# A nanobody against a Fels-1 prophage protein

## The starting interface

The starting design was a 126-residue nanobody that rested on its target, a Fels-1 prophage protein, mainly through its CDR3 loop.

Target: MSTELKEKLITLLEEQFLTAADMQNFEAVLTAKIREQGWFLQKNFTVIGLSDGRNGRVDYMVTTRTGEKCAIEADNRSPRKRSLLKLSELPAGVSGFVLLKDGKQPLRYCVNGVDVIRATQFRC

Starting nanobody: QVQLQESGGGLVQAGGSLRLSCAASGGTFIINNMAWFRQAPGKAREFAAGINTSTGTIDYEDSVKGRFTISRDNAKNTMYLQMNSLKPEDTAVYYCAALVNLPDIPLSTMPLYFYWGKGTQVTVSS

A model of the two together, with the target as the first chain:
């Protein structure tokens, strides 16, 4: 269920090129693409009850009109440990992935059950 | 993990009252937005009442306004729904929903709520 939204988001982002030099425009492009789908985008979304006793903030939470949710942690070249923790501890039915904003070529892999993708940085 | 637990549901005669409670537990936190949604048999889940505790904003669905009162006990992180003058049309499963930081949008925006309880049945006999 929520995996379907995650895959749609990954596909959507793979269609967009964002260079490292265009990082200030990244959020505007993401926002516009999510709104084109008729979805909600929430920034700095607070997730509580994490196993380390602290609250976490995921960079983005995408919600469809039917309430499907997928979190995005936008990291530079590699996934931060904190990003992986937050995404691995989302409530049941909420998916998430790490989007790498920087790097040489597209890739997709998994760390501790969390997908990590670099969809956008084909031009250097 | 955050857990929402509803209580106080049951069977009541028309014109009667019930008080629902929603207790939030599972860590140290402040929840700013809580709401009650209800789902009657064969119908979509719909907003009944909501509260934003950081702004003091309260909102009610029109059909319950004046009969239902939402409140919160800040010390217990618990939300209440006092339901008076109950009608058979109020028969539904009542769900507690919560969101820690809701943008400046209506409390009734159901898809944005993140934490949900399992629901409590309210049945109003005629």
């Amino acid at each position: 269920m929520s995996t379907e939204l995650k895959e749609k988001l990954i596909t959507l982002l793979e269609e967009q090129f964002l260079t490292a030099a265009d990082m200030q425009n990244f959020e505007a492009v993401l926002t516009a693409k999510i709104r084109e789908q008729g979805w909600f985008l929430q920034k700095n979304f607070t997730v509580i009850g994490l196993s380390d006793g602290r609250n976490g903030r995921v960079d983005y939470m995408v919600t469809t009109r039917t309430g499907e949710k997928c979190a995005i942690e936008a990291d530079n070249r590699s996934p931060r440990k904190r990003s992986l923790l937050k995404l691995s501890e989302l409530p049941a039915g909420v998916s998430g992935f790490v989007l790498l904003k920087d790097g040489k070529q597209p890739l997709r892999y998994c760390v501790n059950g969390v997908d990590v993708i670099r969809a956008t940085q084909f031009r250097c | 993990q955050v857990q929402l637990q509803e209580s106080g549901g049951g069977l009541v005669q028309a014109g009667g009252s019930l008080r629902l409670s929603c207790a939030a537990s599972g860590g140290t936190f402040i929840i700013n937005n809580m709401a009650w949604f209800r789902q009657a048999p064969g119908k979509a889940r719909e907003f009944a009442a909501g509260i934003n505790t950081s702004t003091g904003t309260i909102d009610y669905e029109d059909s319950v306004k004046g009969r239902f009162t939402i409140s919160r006990d800040n010390a217990k992180n618990t939300m209440y729904l006092q339901m008076n003058s109950l009608k058979p049309e109020d028969t539904a499963v009542y769900y507690c929903a919560a969101l820690v930081n809701l943008p400046d949008i209506p409390l009734s925006t159901m898809p944005l709520y993140f934490y949900w309880g399992k629901g409590t049945q309210v049945t109003v006999s005629s």

Nothing was tested at the bench, so all structures and effects on binding are a model's predictions. Numbering runs sequentially along each chain, without an antibody scheme, and residues belong to the nanobody unless called the target's.

In CDR3, F114 sat among target F45, M61, K69, P91 and V94, while L112 lay against target F40 and T63. The backbones of P111 and Y113 hydrogen-bonded to target K69, and N101 bonded to the backbone of target N44 and T46. V2, F29, V100 and Y115 gathered around target I48. Each mutant was compared with the reference, the best design up to that point.

## CDR3 and the target's F40 and F45

T28I/L99D/L112A was far less likely to bind, by the model, and had no reliable pose. CDR1's T28 had only grazed target N55, but L99 had covered target F45, and L112 target F40. A charge beside one aromatic ring and a mere methyl beside the other probably removed useful hydrophobic contact.

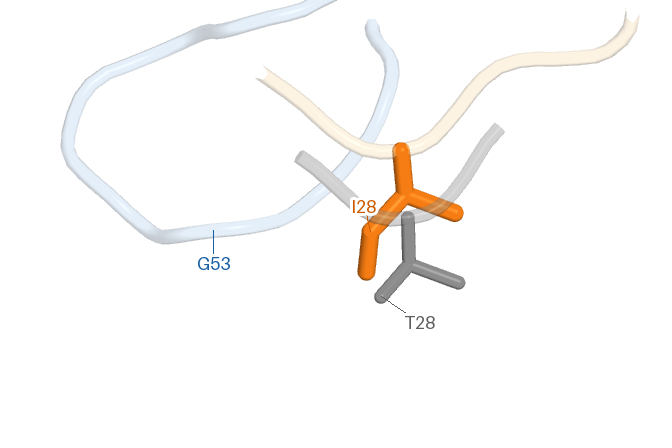
T28I near target G53, with the old side chain gray, the new one orange and the target blue. Each close-up shows one of several predicted models, with close polar atoms joined by dashes; the discussion ignores those that don't recur across predictions.

I105L/Y113W was predicted to improve binding and became the reference. I105 had made no lasting contact, whereas leucine, branched farther from the backbone, reached target F40. W113 kept the backbone bond to target K69, leaving any role for its larger ring unclear. P103 also came to lie against target Q42, and Y115 against target P91.

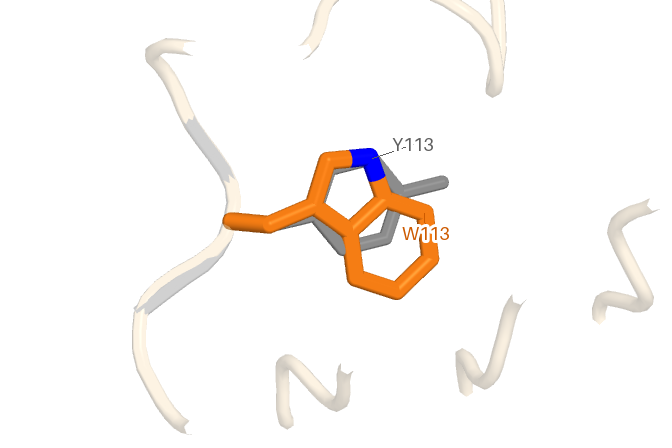
Y113W, with no target residue close enough to draw.

The calculation strongly disfavored P111N/F114V and found no dependable pose. P111 had leaned on target R65, and F114 had filled the largely nonpolar site beside target F45. Valine was probably too short to fill it, and asparagine gave up proline's rigidity.

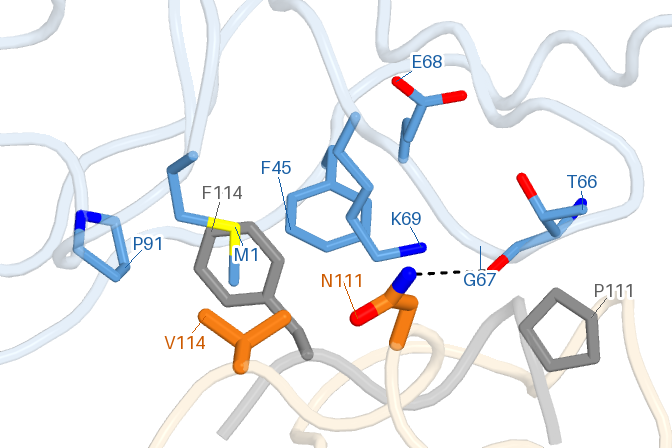
F114V and P111N with target F45, K69, P91 and their neighbors.

P103D/M110E/W113Y was expected to be a weaker binder. D103 only brushed target Q42 and K43, and position 110 made no stable contact before or after. Y113 lost the backbone bond to target K69, while L99 left target F45 and Y115 left target P91. The loop seemed to have loosened, though no single swap could be blamed.

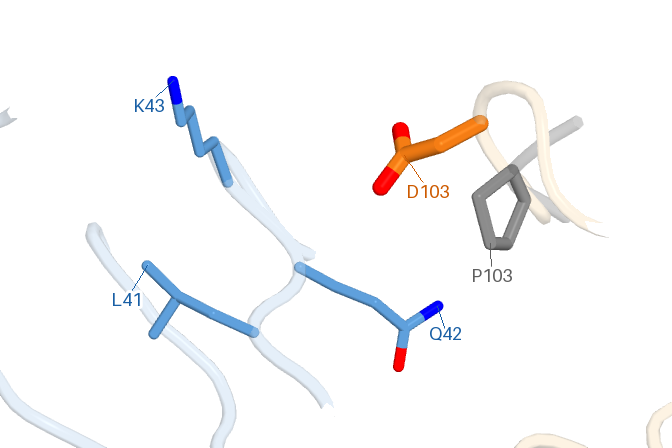
P103D beside target L41, Q42 and K43.

T28A/N101R/F114Y was predicted to impair binding. A28 lost a marginal touch on target N55, and Y114 kept the phenylalanine's contacts. N101 had only skimmed target Q42 and T46, but arginine brought a positive charge close to target R57. Repulsion may have contributed, as may a hydroxyl in the nonpolar site around Y114.

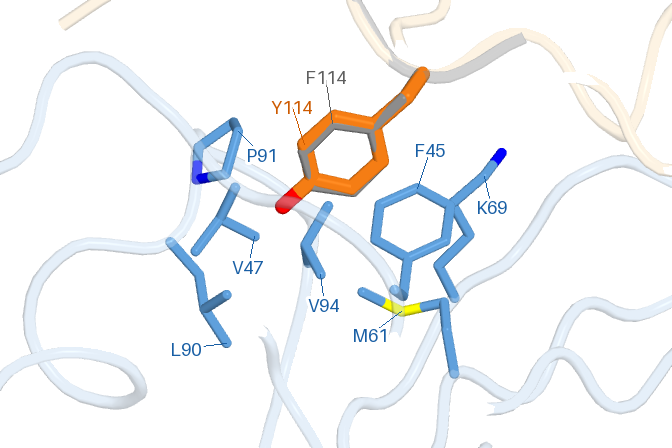
F114Y among target F45, V47, M61, K69, L90, P91 and V94.

With L112F/F114Y/Y115D, predicted binding fell sharply and no pose was trustworthy. Y115 had lain against target I48 and P91 and bonded to the backbone of the former, a role that a short, charged aspartate seemed ill suited to fill. The bulkier side chains at 112 and 114 may also have crowded the interface.

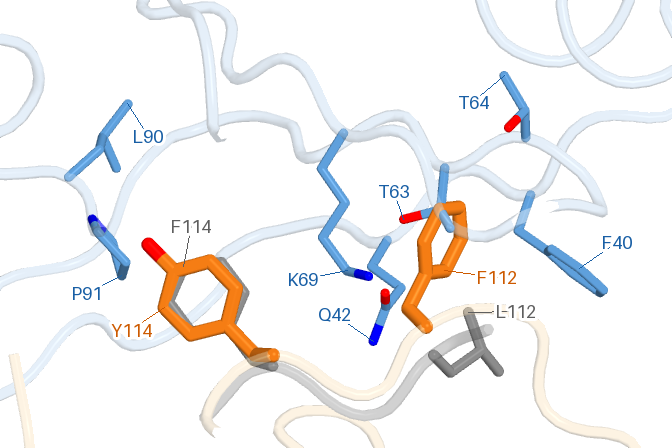
F114Y and L112F laid onto the earlier pose, near target F40, T63, K69 and P91.

## Around the target's Q42 and T46

L99V/P103D/L112M was more likely to bind, by the model, and was carried forward. V99 still met target F45, D103 replaced proline's packing with a hydrogen bond to target Q42, and flexible M112 extended from target F40 to Q42 and T63. N101 gained contact with target F45 and F114 with target V47, although L105 left target F40. P103D had also appeared in a disfavored mutant, so its value may have depended on the accompanying swaps.

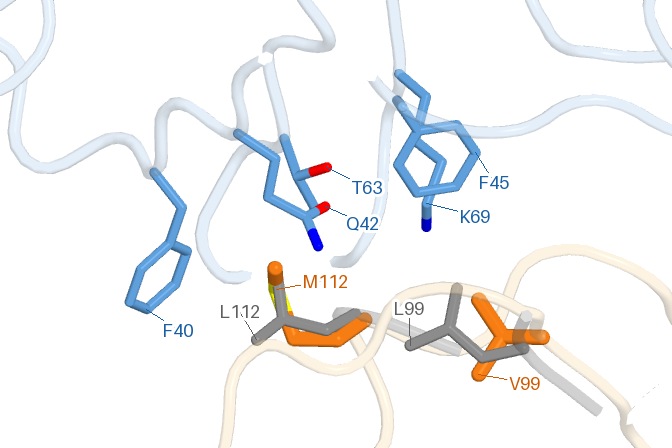
L112M and L99V with target F40, Q42, F45, T63 and K69.

V100P/D103Y was disfavored by the calculation. P100 still touched target T46 and I48, and Y103 both bonded to and lay against target Q42. However, N101 lost its backbone bond to that glutamine, M112 drew away from it, and F114 left target V47. Proline's constrained backbone or tyrosine's bulk may have displaced these neighbors.

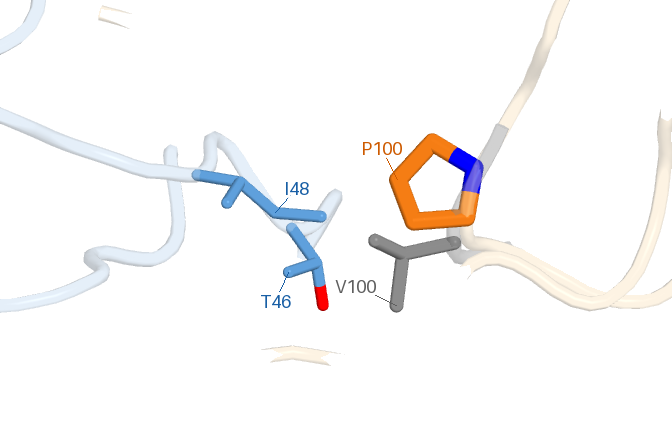
V100P beside target T46 and I48.

N101R/M112S/F114Y was expected to be a much weaker binder, and the model could not place it with confidence. N101 had been hydrogen-bonding to target Q42 and T46, in a fit that a long arginine probably could not reproduce. Serine offered little to replace methionine's cover of target F40, and tyrosine again added a polar group at 114.

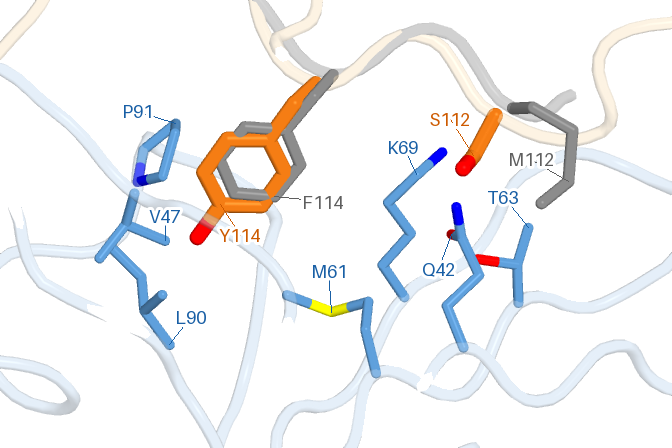
F114Y and M112S laid onto the earlier pose, near target Q42, M61, T63 and K69.

I31L/V100S/N101Y was also predicted to impair binding severely, leaving no credible pose. CDR1's I31 and CDR3's V100 had both rested on target I48. Serine reduced the nonpolar surface there, while tyrosine replaced the compact amide that bonded to target T46. Either could have mattered, as could the altered branching at 31.

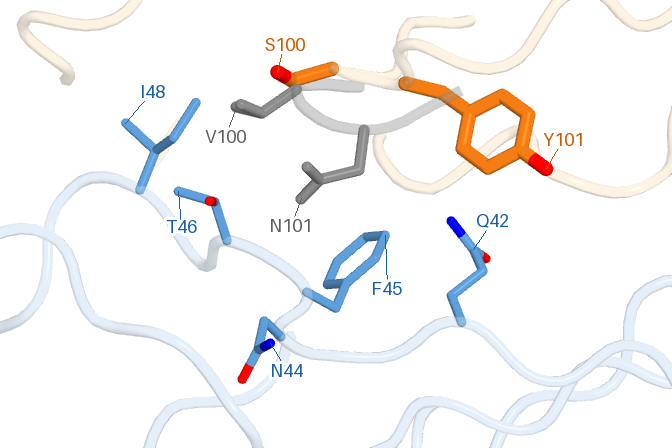
N101Y and V100S with target Q42, N44, F45, T46 and I48.

The model rated G26I/V100P far less likely to bind. G26 had grazed target G49, and isoleucine now reached target I48. Position 100, however, shifted from target T46 and I48 to F45, and N101 lost its contact with that ring and its backbone bonds with target Q42 and T46. Both mutants containing P100 thus disturbed N101, suggesting that proline distorted this stretch.

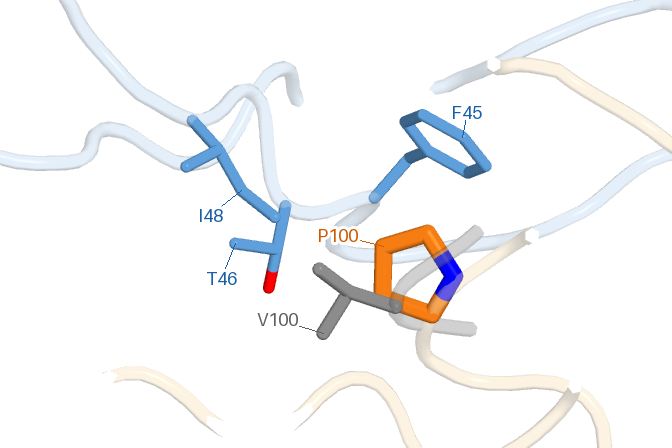
V100P with target F45, T46 and I48.

## CDR2 and the CDR3 stretch beside the target's K69

N52D/T55G/M112L was expected to be a stronger binder and took over as the reference. The CDR2 positions, 52 and 55, made no persistent target contact before or after. L112 kept target F40 and T63 but gave up Q42, while L105 and P111 both settled on target F40. Elsewhere, V100 left target I48, and N101 and Q1 each lost a hydrogen bond. Better enclosure of target F40 may have helped, but the contacts could not show what CDR2 contributed.

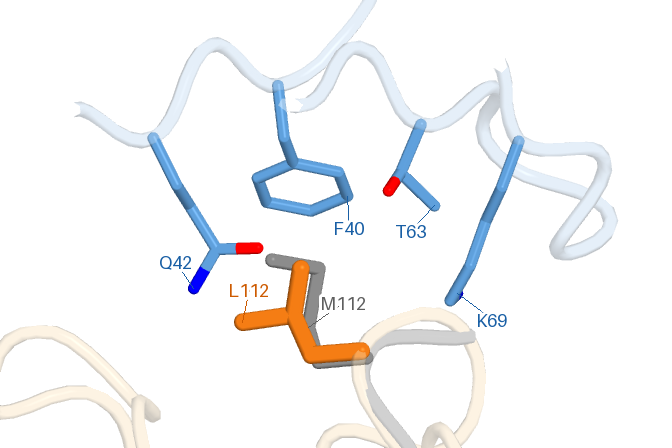
M112L with target F40, Q42, T63 and K69.

D103Y/P111D was heavily disfavored, with no settled pose. D103 had lain against target Q42, and P111 against target F40 and R65. Aspartate at 111 might have seemed a match for that arginine, but it also put a charge beside an aromatic ring and removed proline's constraint. The bulk of Y103 was another possible cost.

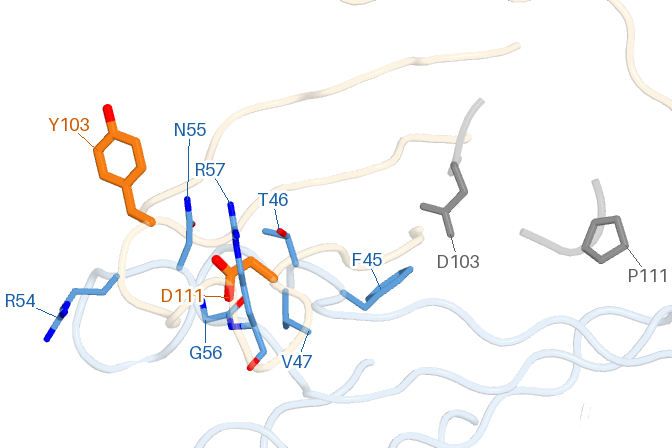
P111D and D103Y laid onto the earlier pose, with target F45, T46, N55, R57 and their neighbors.

For I31T/P111L/L112S, the model predicted much poorer binding. L111 preserved proline's contacts and added target T63, but T31 let go of target I48, and S112 of target F40 and T63. Small polar side chains had replaced hydrophobic ones at both sites, and new hydrogen bonds elsewhere apparently did not compensate.

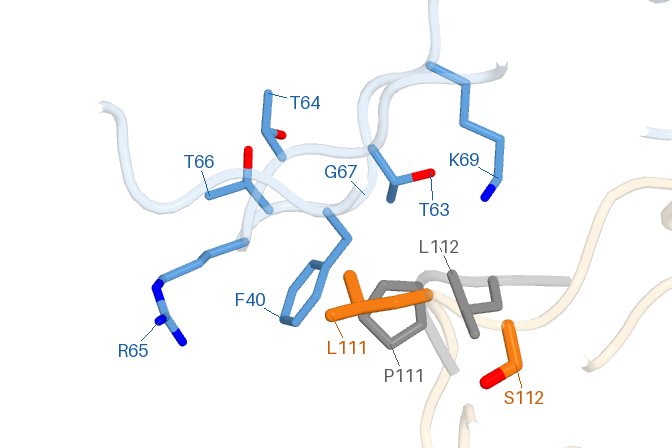
P111L and L112S with target F40, T63, R65, K69 and their neighbors.

## Position 103 and the target's I48 patch

D103P/T109S was far less likely to bind, by the model, and yielded no convincing pose. D103 had rested on target Q42, while T109 had scarcely met target F40. These modest contacts did not explain so large a drop. Earlier references had carried P103, so any cost of proline presumably depended on its surroundings.

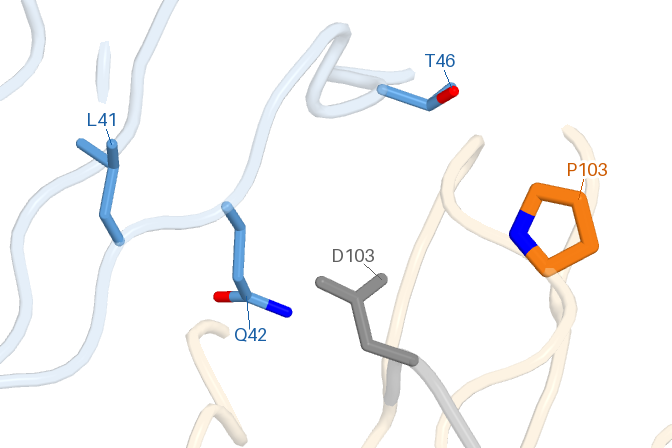
D103P laid onto the earlier pose, beside target L41, Q42 and T46.

G27V/D103Q/Y115I was predicted to impair binding greatly, and the nanobody adopted a different pose. G27 had skirted target I48 and G49, D103 had met target Q42, and Y115 had spanned target I48 and P91. None of their replacements held a contact. Isoleucine could not supply tyrosine's side-chain hydrogen bonding, one possible reason for the move.

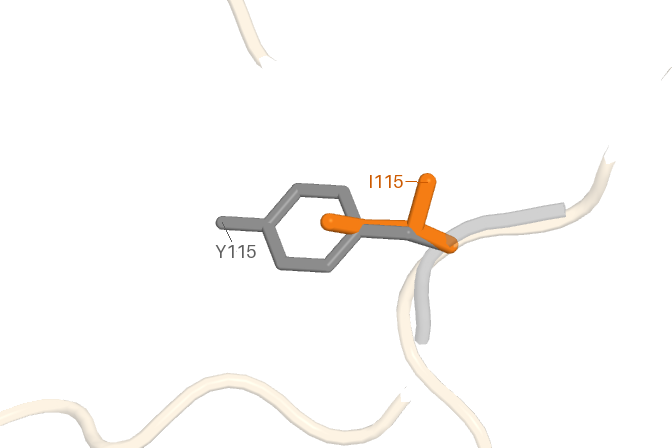
Y115I, with the old binder laid onto the new pose and no target residue close enough to draw.

The calculation strongly disfavored V100L/N101H/D103G. L100 stayed on target T46, but H101 merely brushed target Q42, losing asparagine's hydrogen bonds and its contact with target F45. G103 lost target Q42, V99 left target F45, and F29 left target I48. A larger ring at 101 and a flexible glycine nearby may together have unseated this segment.

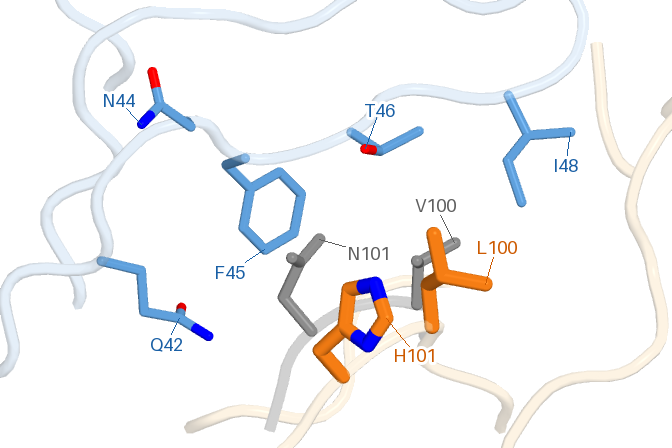
N101H and V100L with target Q42, N44, F45, T46 and I48.

T28I/I58T/D103P was expected to bind far more weakly and lacked a reliable pose. T28 had been at the fringe of target I48 and N55, and CDR2's I58 had made no lasting contact. The recurrence of D103P suggested that proline no longer suited the loop beside target Q42, although it was never tried alone.

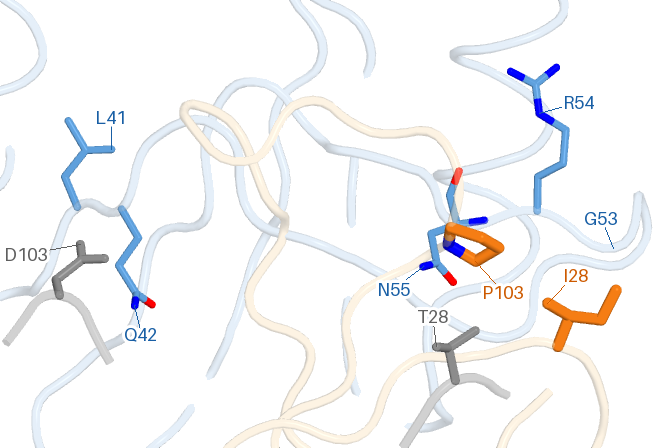
D103P and T28I laid onto the earlier pose, with target L41, Q42, G53, R54 and N55.

## The whole interface

The best design was the N52D/T55G/M112L mutant. Relative to the start it carried N52D/T55G/L99V/P103D/I105L/Y113W, and it was predicted to bind far better, with a confidently modelled interface.

Final nanobody: QVQLQESGGGLVQAGGSLRLSCAASGGTFIINNMAWFRQAPGKAREFAAGIDTSGGTIDYEDSVKGRFTISRDNAKNTMYLQMNSLKPEDTAVYYCAAVVNLDDLPLSTMPLWFYWGKGTQVTVSS

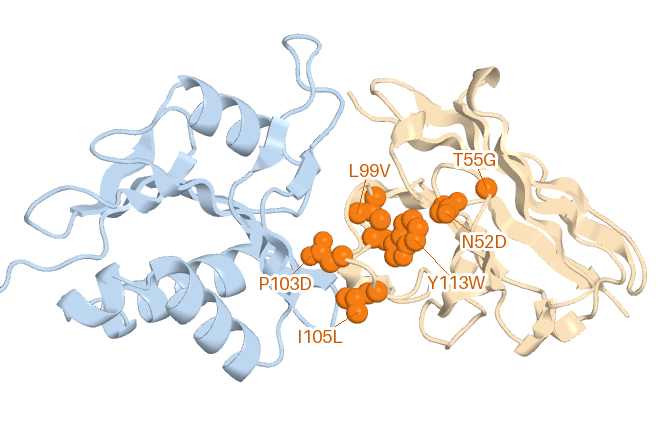
The final complex, with the target pale blue, the nanobody pale orange and the side chains that differ from the start as orange spheres.

Because swaps always came in groups, the preferences of single positions remained inferences. The predictions favored a hydrophobic CDR3 surface, with phenylalanine at 114 in the site beside target F45, valine at 99 on that same ring, and leucine at 105, proline at 111 and leucine at 112 around target F40. Methionine also served at 112. Target I48 was best covered by V2, F29, I31 and Y115, and target K69 was held by the backbones of P111 and W113. Along target Q42 and T46, the favored arrangement was valine at 100, a compact, hydrogen-bonding asparagine at 101 and, in the later designs, aspartate at 103.

The predictions argued against small or charged replacements on the hydrophobic patches, valine or tyrosine at 114, proline at 100, and bulky side chains at 101, including an arginine that could approach target R57. They favored preserving these contacts together, since a new contact at one position often came with losses at others.